Biochemist: The target is a pyridoxamine 5'-phosphate oxidase N-terminal domain-containing protein from Alphaproteobacteria.

Target sequence: MSKRDPFRPVDAEARALARDLIDHATYAALAVIEQGHPSVSRIAFATDPGGAPLSLISDLSSHTTALEAQPDCALLVGEPSDRGDPLTHPRLTLQATACFIPRDSAEHPALRAHYLKQRPKAKLYIDFGDFRLVRFDVRLALLNGGFGRAYKLTAADLTMAP

Starting nanobody sequence: EVQVVESGGGLVQPGGSLRLSCAASGFTVPISRRYVGWYRQAPGNQHERVAIIRPSGGTEYPDSVKGRFTISRDNAKNTGYLQMNSLKSEDTAVYYCATLVLQEDGLIRSYWGQGTQVTVSS

Predicted structure:
Amino acid sequence: MSKRDPFRPVDAEARALARDLIDHATYAALAVIEQGHPSVSRIAFATDPGGAPLSLISDLSSHTTALEAQPDCALLVGEPSDRGDPLTHPRLTLQATACFIPRDSAEHPALRAHYLKQRPKAKLYIDFGDFRLVRFDVRLALLNGGFGRAYKLTAADLTMAP
Amino acid sequence: EVQVVESGGGLVQPGGSLRLSCAASGFTVPISRRYVGWYRQAPGNQHERVAIIRPSGGTEYPDSVKGRFTISRDNAKNTGYLQMNSLKSEDTAVYYCATLVLQEDGLIRSYWGQGTQVTVSS
């Protein structure tokens, strides 16, 4: 037998849970490569109109400099609750590539508006010259549904259903 | 514990000047490492940014005040300033100082003062 395919076949329940974790996250842990070494920080977390991860980060943060040098990164969403074994609580790892959205791009006005709908307090600083919208292009998502339920999802599995 | 207090508002004739101050206390990060912004709100309107100074020292102004307003900071006094010259009736508003801290965890925290009234009237 194959010695390890710890991943279950993706089903509707797994897609719904992954979507739910993304849509309810207000922040994420961001893993980057900084000068050849891993580094982890927290970022605000939202989605674009198609459900892709979207954030607003400053040029003064070290993770922004790191993403400019190496855009491959990972995000973790799904905080453990206060009760039970946190290793059984659902969480989702998104393996992604960061894509900064230029202010003069055609899509920027719509993304700005959609971000502010989710994070209205960002209106205070979203237009500062050193803050940039970043979208994350997900290559692979690893869902831990808890209690031995592990799934490997494609980007298509994360697409919001009409 | 963190406090942001504006001062310097008042009544002034068109063409006059005012200097607003933004005293901030309780921060562990010096003002040279924070964003300082001035915002104003006239009745029935949303907040409008009128000036920002970044930790790097760069400044930004909307066209409505560019050339008339100047933001600055005094690092030794931990105080931000807004110099307002050539004031017009449309500058009448409550002016708020906001300071923003980029935290080590990557999140932005903002702190607002209570506002100071500026009235430009002949």
């Amino acid at each position: 037998m194959s010695k390890r395919d710890p991943f279950r076949p993706v089903d509707a329940e797994a897609r719904a849970l992954a979507r739910d974790l993304i849509d309810h996250a207000t922040y994420a842990a961001l893993a980057v490569i900084e000068q050849g070494h891993p580094s982890v920080s927290r970022i605000a977390f939202a989605t674009d109109p198609g459900g892709a991860p979207l954030s607003l980060i400053s040029d003064l943060s070290s993770h922004t400099t790191a993403l400019e040098a190496q855009p491959d990164c990972a995000l973790l969403v799904g905080e453990p609750s206060d009760r039970g074994d946190p290793l059984t609580h659902p969480r989702l790892t998104l393996q992604a590539t960061a894509c900064f959205i230029p202010r003069d791009s055609a899509e920027h006005p719509a993304l700005r508006a959609h971000y502010l709908k989710q994070r209205p307090k960002a209106k205070l600083y979203i237009d500062f010259g050193d803050f940039r919208l970043v979208r994350f292009d997900v290559r692979l998502a690893l869902l831990n549904g808890g209690f031995g339920r592990a799934y490997k999802l494609t980007a298509a599995d994360l697409t919001m259903a009409p | 514990e963190v406090q942001v207090v504006e001062s310097g508002g008042g009544l002034v004739q068109p063409g006059g000047s005012l200097r607003l101050s933004c005293a901030a206390s309780g921060f562990t990060v010096p003002i040279s490492r924070r964003y300082v912004g001035w915002y104003r709100q006239a009745p029935g309107n949303q907040h409008e940014r009128v000036a920002i100074i970044r930790p790097s020292g760069g400044t930004e102004y909307p066209d409505s005040v560019k050339g008339r307003f100047t933001i600055s900071r005094d690092n030794a006094k931990n105080t931000g300033y807004l110099q307002m010259n050539s004031l017009k009736s449309e500058d009448t508003a409550v002016y708020y100082c906001a300071t923003l801290v980029l935290q080590e965890d990557g999140l932005i925290r903002s702190y607002w003062g209570q506002g100071t009234q500026v009235t430009v009237s002949s």

Structural biologist: Every structure and binding outcome here comes from computation, with nothing measured.

Biochemist: Numbering sequentially along each chain, what do E to N at position 60 and D to Y at position 105 do to the nanobody?

Structural biologist: Together they are predicted to be harmful, so the starting design remains our reference, the best so far. There, the binder's E60 in CDR2 hydrogen-bonds to the backbone of target G129, and D105 in CDR3 forms a salt bridge with target R42. Both negative charges disappear, but the variant has no reliable placement, and neither substitution can be blamed alone.

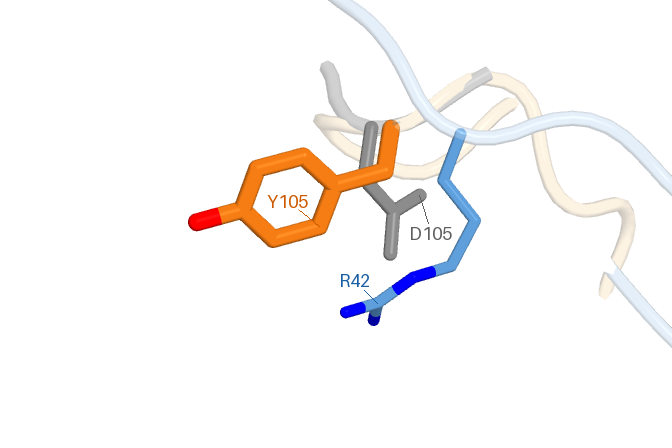
D to Y at binder position 105 beside target R42, with the old side chain gray, the new one orange and the target blue. The close-ups each come from a single predicted structure, whose polar contacts are dashed; only those that persist from model to model count as bonds in the text.

Biochemist: What about P to A at position 55 with I to D at position 108?

Structural biologist: That pair is computed to be strongly unfavorable. In the reference, P55 in CDR2 rests on target L60, and I108 in CDR3 lies against target Y125 and F131. The new arrangement is uncertain. Burying a carboxylate against aromatic rings is probably costly, though losing the proline may contribute.

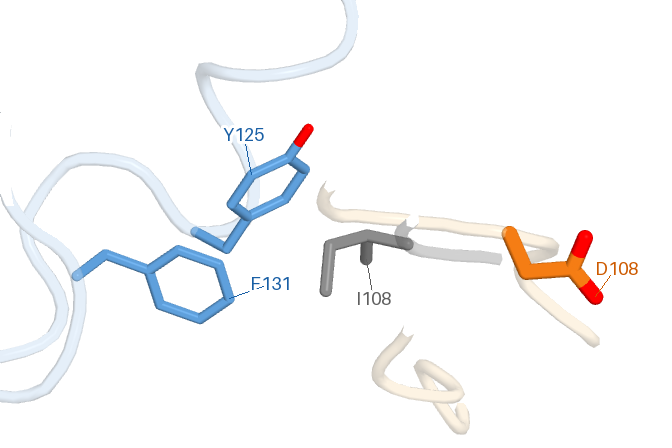
I to D at binder position 108, with target Y125 and F131.

Biochemist: And L to V at position 100 with L to Y at position 107?

Structural biologist: These CDR3 substitutions are predicted to be harmful together. The binder's L100 contacts target Y125 and F128, while L107 only grazes target R42, I43 and A44. Valine may be too short or tyrosine awkward to fit, but no dependable complex emerges to tell us.

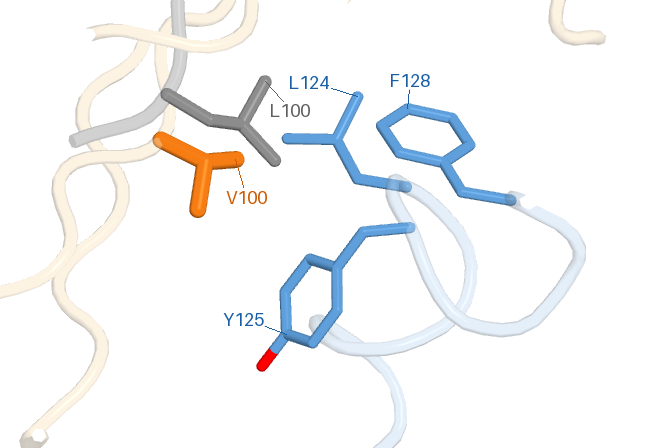
L to V at binder position 100, with target L124, Y125 and F128.

Biochemist: How does I to V at position 52 fare?

Structural biologist: It is predicted to be harmless, with no gain, so the reference stays. This CDR2 residue touches target F128 as either isoleucine or valine, suggesting that the contact can spare a methyl group.

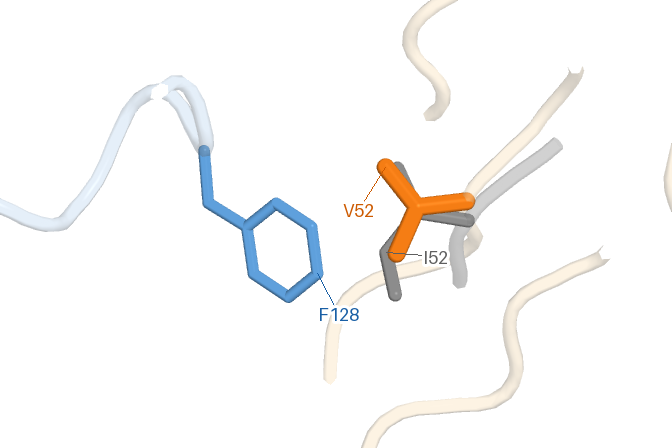
I to V at binder position 52, with target F128.

Biochemist: What happens with Y to M at position 35?

Structural biologist: The substitution is computed to be highly unfavorable. Y35 in CDR1 hydrogen-bonds to target S58 and D130 and nestles among target L60, F128, D130 and F131. With methionine, the binder cannot be placed reliably. Methionine is hydrophobic but has neither a flat ring nor a hydroxyl, and this partly polar site probably rewards that combination.

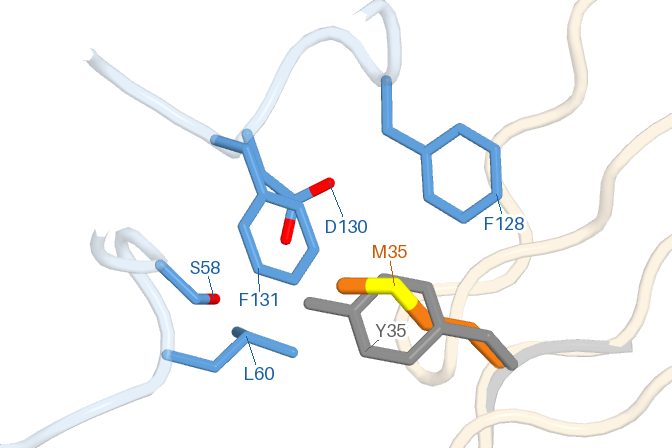
Y to M at binder position 35, overlaid on the earlier design's pose, with target S58, L60, F128, D130 and F131.

Biochemist: What about Y to R at position 35 with I to L at position 108?

Structural biologist: The combination is predicted to be very harmful. It replaces the tyrosine that bonds to target S58 and D130 and reshapes the side chain against target Y125 and F131. Arginine could in principle pair with target D130, yet no convincing binding mode appears. Given the methionine result, I suspect the missing tyrosine, although the leucine's effect is not isolated.

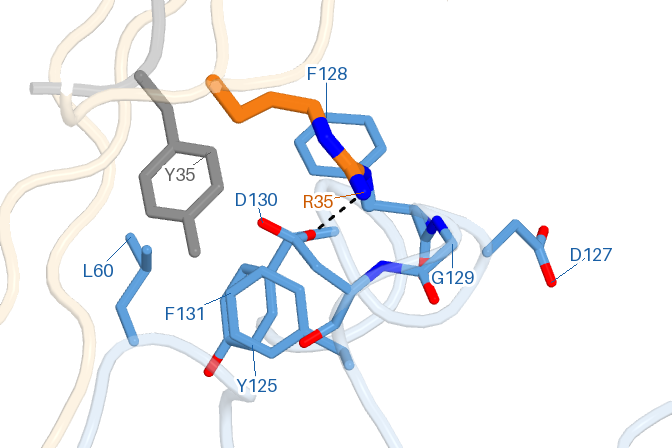
Y to R at binder position 35, with target residues including L60, F128, D130 and F131.

Biochemist: And L to F at position 107?

Structural biologist: This one is computed to be neutral and is not kept. Leucine only brushes target R42, I43 and A44, whereas phenylalanine settles against R42. Aromatic rings often sit well on arginine, but an added contact need not improve a design.

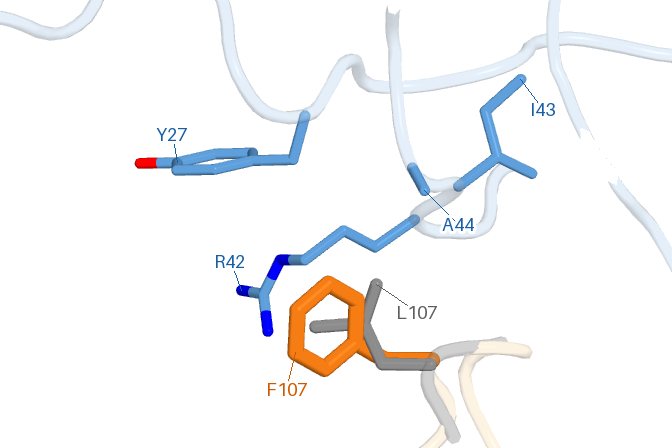
L to F at binder position 107, with target Y27, R42, I43 and A44.

Biochemist: What does I to F at position 52 do?

Structural biologist: It is predicted to be harmful. Isoleucine lies against target F128, while the phenylalanine variant has no trustworthy placement. Since valine is tolerated, the space probably suits a compact, branched side chain better than a bulky ring.

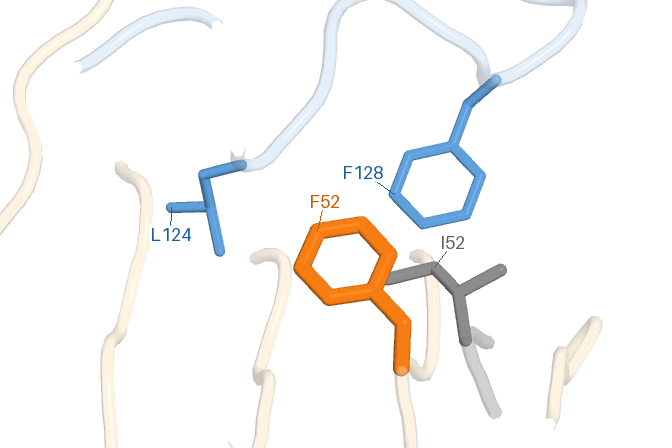
I to F at binder position 52, with target L124 and F128.

Biochemist: How about L to S at position 100?

Structural biologist: Serine there is computed to be strongly unfavorable. Leucine covers part of the rings of target Y125 and F128, which a small polar side chain probably cannot do. The variant's contacts are uncertain, but this single substitution points to a need for hydrophobic bulk.

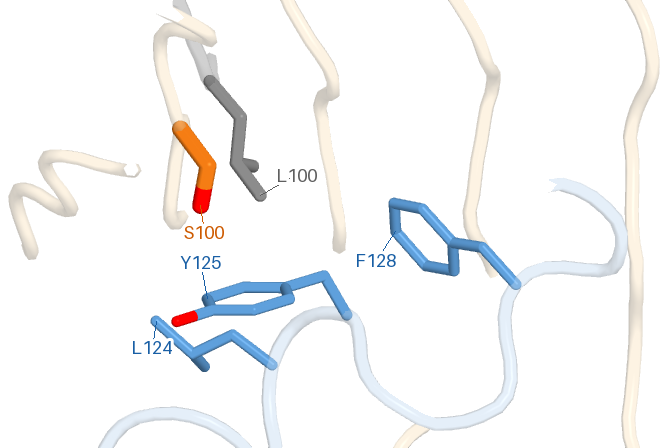
L to S at binder position 100, with target L124, Y125 and F128.

Biochemist: What about G to D at position 106 with S to P at position 110?

Structural biologist: The pair is predicted to be helpful, and this design becomes the reference. In CDR3, S110 only skims target L124, whereas P110 rests against it, and the binder's L100 now reaches that leucine too. G106 lightly touches target R42 and H63, while D106 finds no consistent partner. Proline may add nonpolar surface and stiffen the loop, but the substitutions arrive together, so neither earns sole credit.

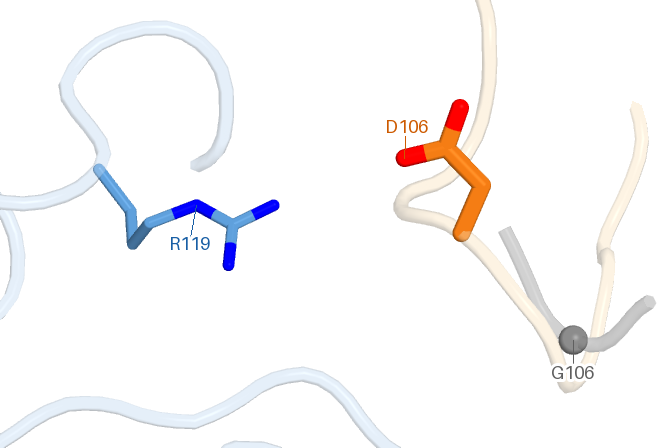
G to D at binder position 106, with the old binder overlaid on the new pose and target R119 drawn.

Biochemist: And S to I at position 56 with E to D at position 104?

Structural biologist: Overall they are computed to be neutral, so neither is carried forward. In CDR2, isoleucine turns a glancing contact with target L60 into a fuller one. In CDR3, E104 skims target S41, R42, S62 and H63, while D104 sits against S41. Meanwhile the binder's L100 loses target L124, so gains and losses may cancel.

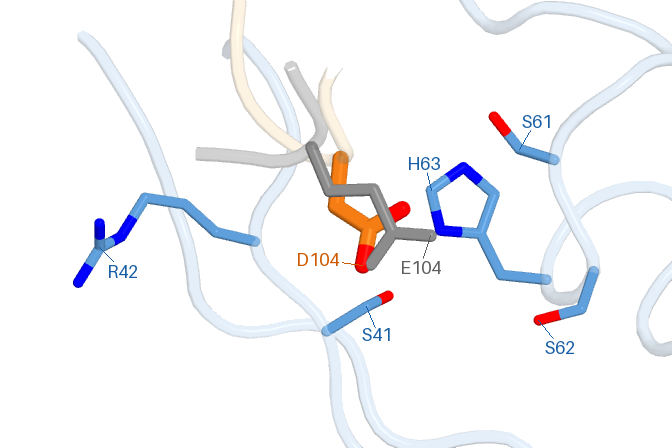
E to D at binder position 104, with target S41, R42, S61, S62 and H63.

Biochemist: What comes of R to L at position 54?

Structural biologist: It is computed to be strongly favorable and gives us a new reference. R54 in CDR2 lies against target D130, though the starting design's salt bridge between them is no longer evident. Leucine touches both D130 and F128 on the target, and its nonpolar surface probably suits that ring.

Contacts also shift elsewhere. The binder's D106 now fits against target I57 and S58 and hydrogen-bonds to the S58 backbone. The binder's Y35 gives up its bond to target S58 and its contact with F131, and framework Y39 loses its bond to the backbone of target L124. The gain may therefore reflect a broader reseating of the nanobody.

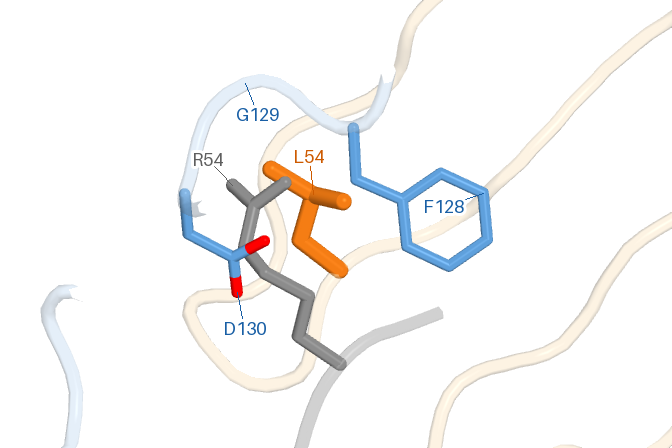
R to L at binder position 54, with target F128, G129 and D130.

Biochemist: How does D to S at position 106 compare?

Structural biologist: It is predicted to be very harmful. In this reference, D106 hydrogen-bonds to target S61 and H63 besides engaging I57 and S58. Serine keeps the bonds to S61 and H63 but loses the packing and the bond to the S58 backbone. Aspartate's longer reach and branched carboxylate probably let it serve these partners at once.

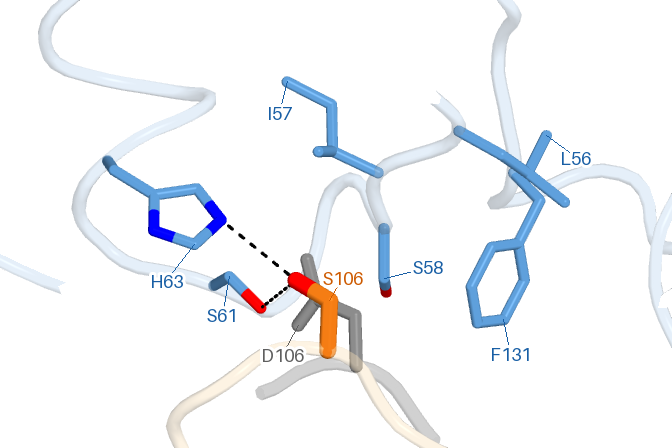
D to S at binder position 106, with target residues including I57, S58, S61 and H63.

Biochemist: What about Y to R at position 35 with L to H at position 100?

Structural biologist: This design is computed to be highly unfavorable. In the reference, Y35 touches target F128 and bonds to D130, while L100 contacts target L124 and F128. The variant yields no credible complex. More polar side chains probably suit the surroundings of F128 poorly, though their separate effects are unknown.

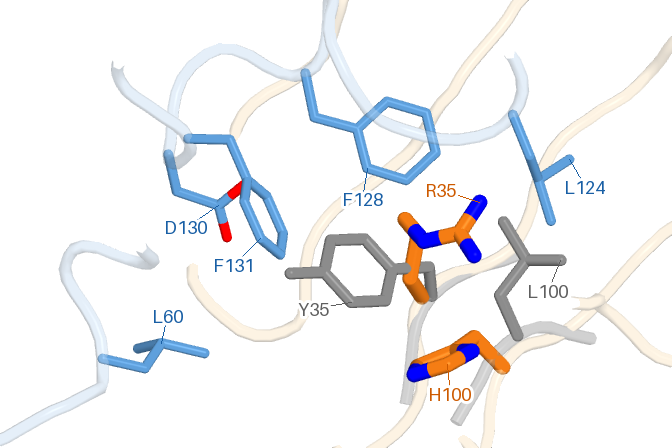
Y to R at binder position 35 and L to H at position 100, overlaid on the earlier design's pose, with target L60, L124, F128, D130 and F131.

Biochemist: And D to I at position 106?

Structural biologist: Isoleucine is predicted to be severely harmful. The aspartate's contact with target I57 and its hydrogen bonds to S58, S61 and H63 all vanish, leaving only a faint touch on target Y125. A hydrocarbon side chain cannot form those bonds, which, alongside the serine result, suggests a need for specific polar geometry.

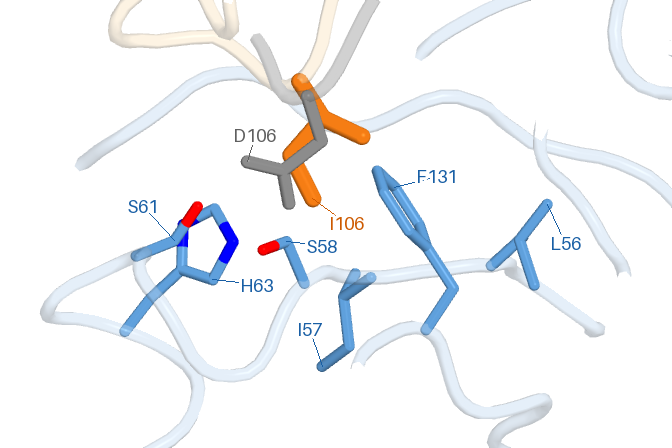
D to I at binder position 106, with target residues including I57, S58, S61 and H63.

Biochemist: What does I to F at position 31 do?

Structural biologist: It is computed to be strongly unfavorable. Neither side chain at this CDR1 position contacts the target consistently. Elsewhere, the binder's Y35 gains contact with target L60, and D106 loses its packing against target S58. Those shifts do not readily explain so large an effect, though the bigger ring might disturb the loop's shape.

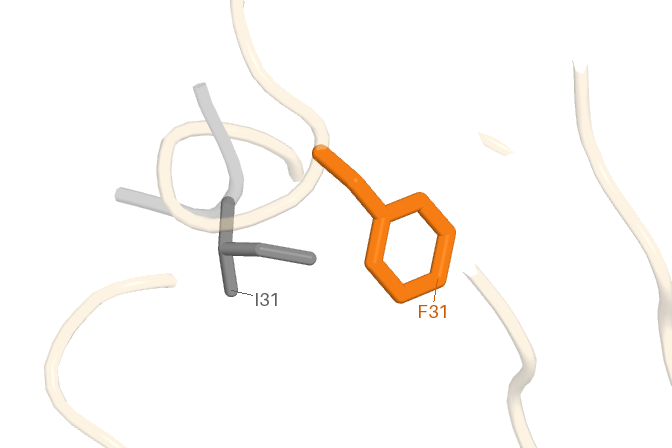
I to F at binder position 31, with no target residue near enough to draw.

Biochemist: How about D to G at position 105?

Structural biologist: Glycine is predicted to be helpful, and this design becomes the reference. D105 leans on target R42, with its original salt bridge no longer evident, while glycine only grazes target R42, I43 and A44. The contacts do not explain the gain. Glycine's backbone freedom might help the neighboring D106 sit comfortably.

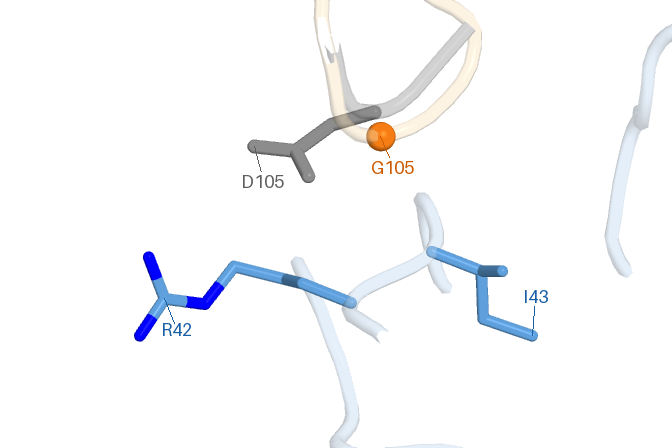
D to G at binder position 105, with target R42 and I43.

Biochemist: Which design is best overall?

Structural biologist: The one combining R to L at position 54, D to G at position 105, G to D at position 106 and S to P at position 110. It is computed to be far more favorable than the start, with a confidently predicted interface.

Its sequence: EVQVVESGGGLVQPGGSLRLSCAASGFTVPISRRYVGWYRQAPGNQHERVAIILPSGGTEYPDSVKGRFTISRDNAKNTGYLQMNSLKSEDTAVYYCATLVLQEGDLIRPYWGQGTQVTVSS

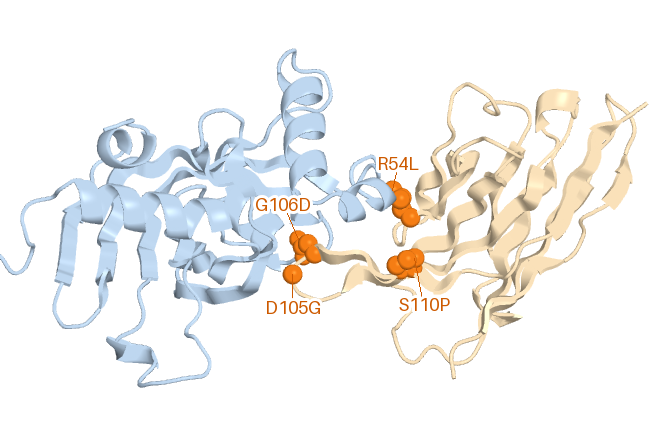
The whole final complex, with the target pale blue, the binder pale orange and side chains that differ from the start as orange spheres.

Biochemist: So what does this target want from a binder?

Structural biologist: The predictions favor close packing over its hydrophobic residues. The binder's Y35, R49, I52 and L100 surround target F128, while its Y39, P110 and W112 cover target L124. Binder I108 meets target Y125 and F131, and binder P55 and L102 meet target L60.

They also favor well-placed polar groups: tyrosine at 35 bonding to target D130 and, with leucine at 54, aspartate at 106 bonding to target S58, S61 and H63. The binder's E60 also bonds to the backbone of target G129, although its contribution is never isolated. Position 52 suits isoleucine or valine, and 100 suits leucine. Leucine at 54 and glycine at 105 are preferred to the original charged residues, even with opposite charges nearby on the target.

The predictions argue against replacing Y35 or D106, putting a small polar residue at 100, or introducing phenylalanine at 52 or 31, even though position 31 makes no lasting contact with the target.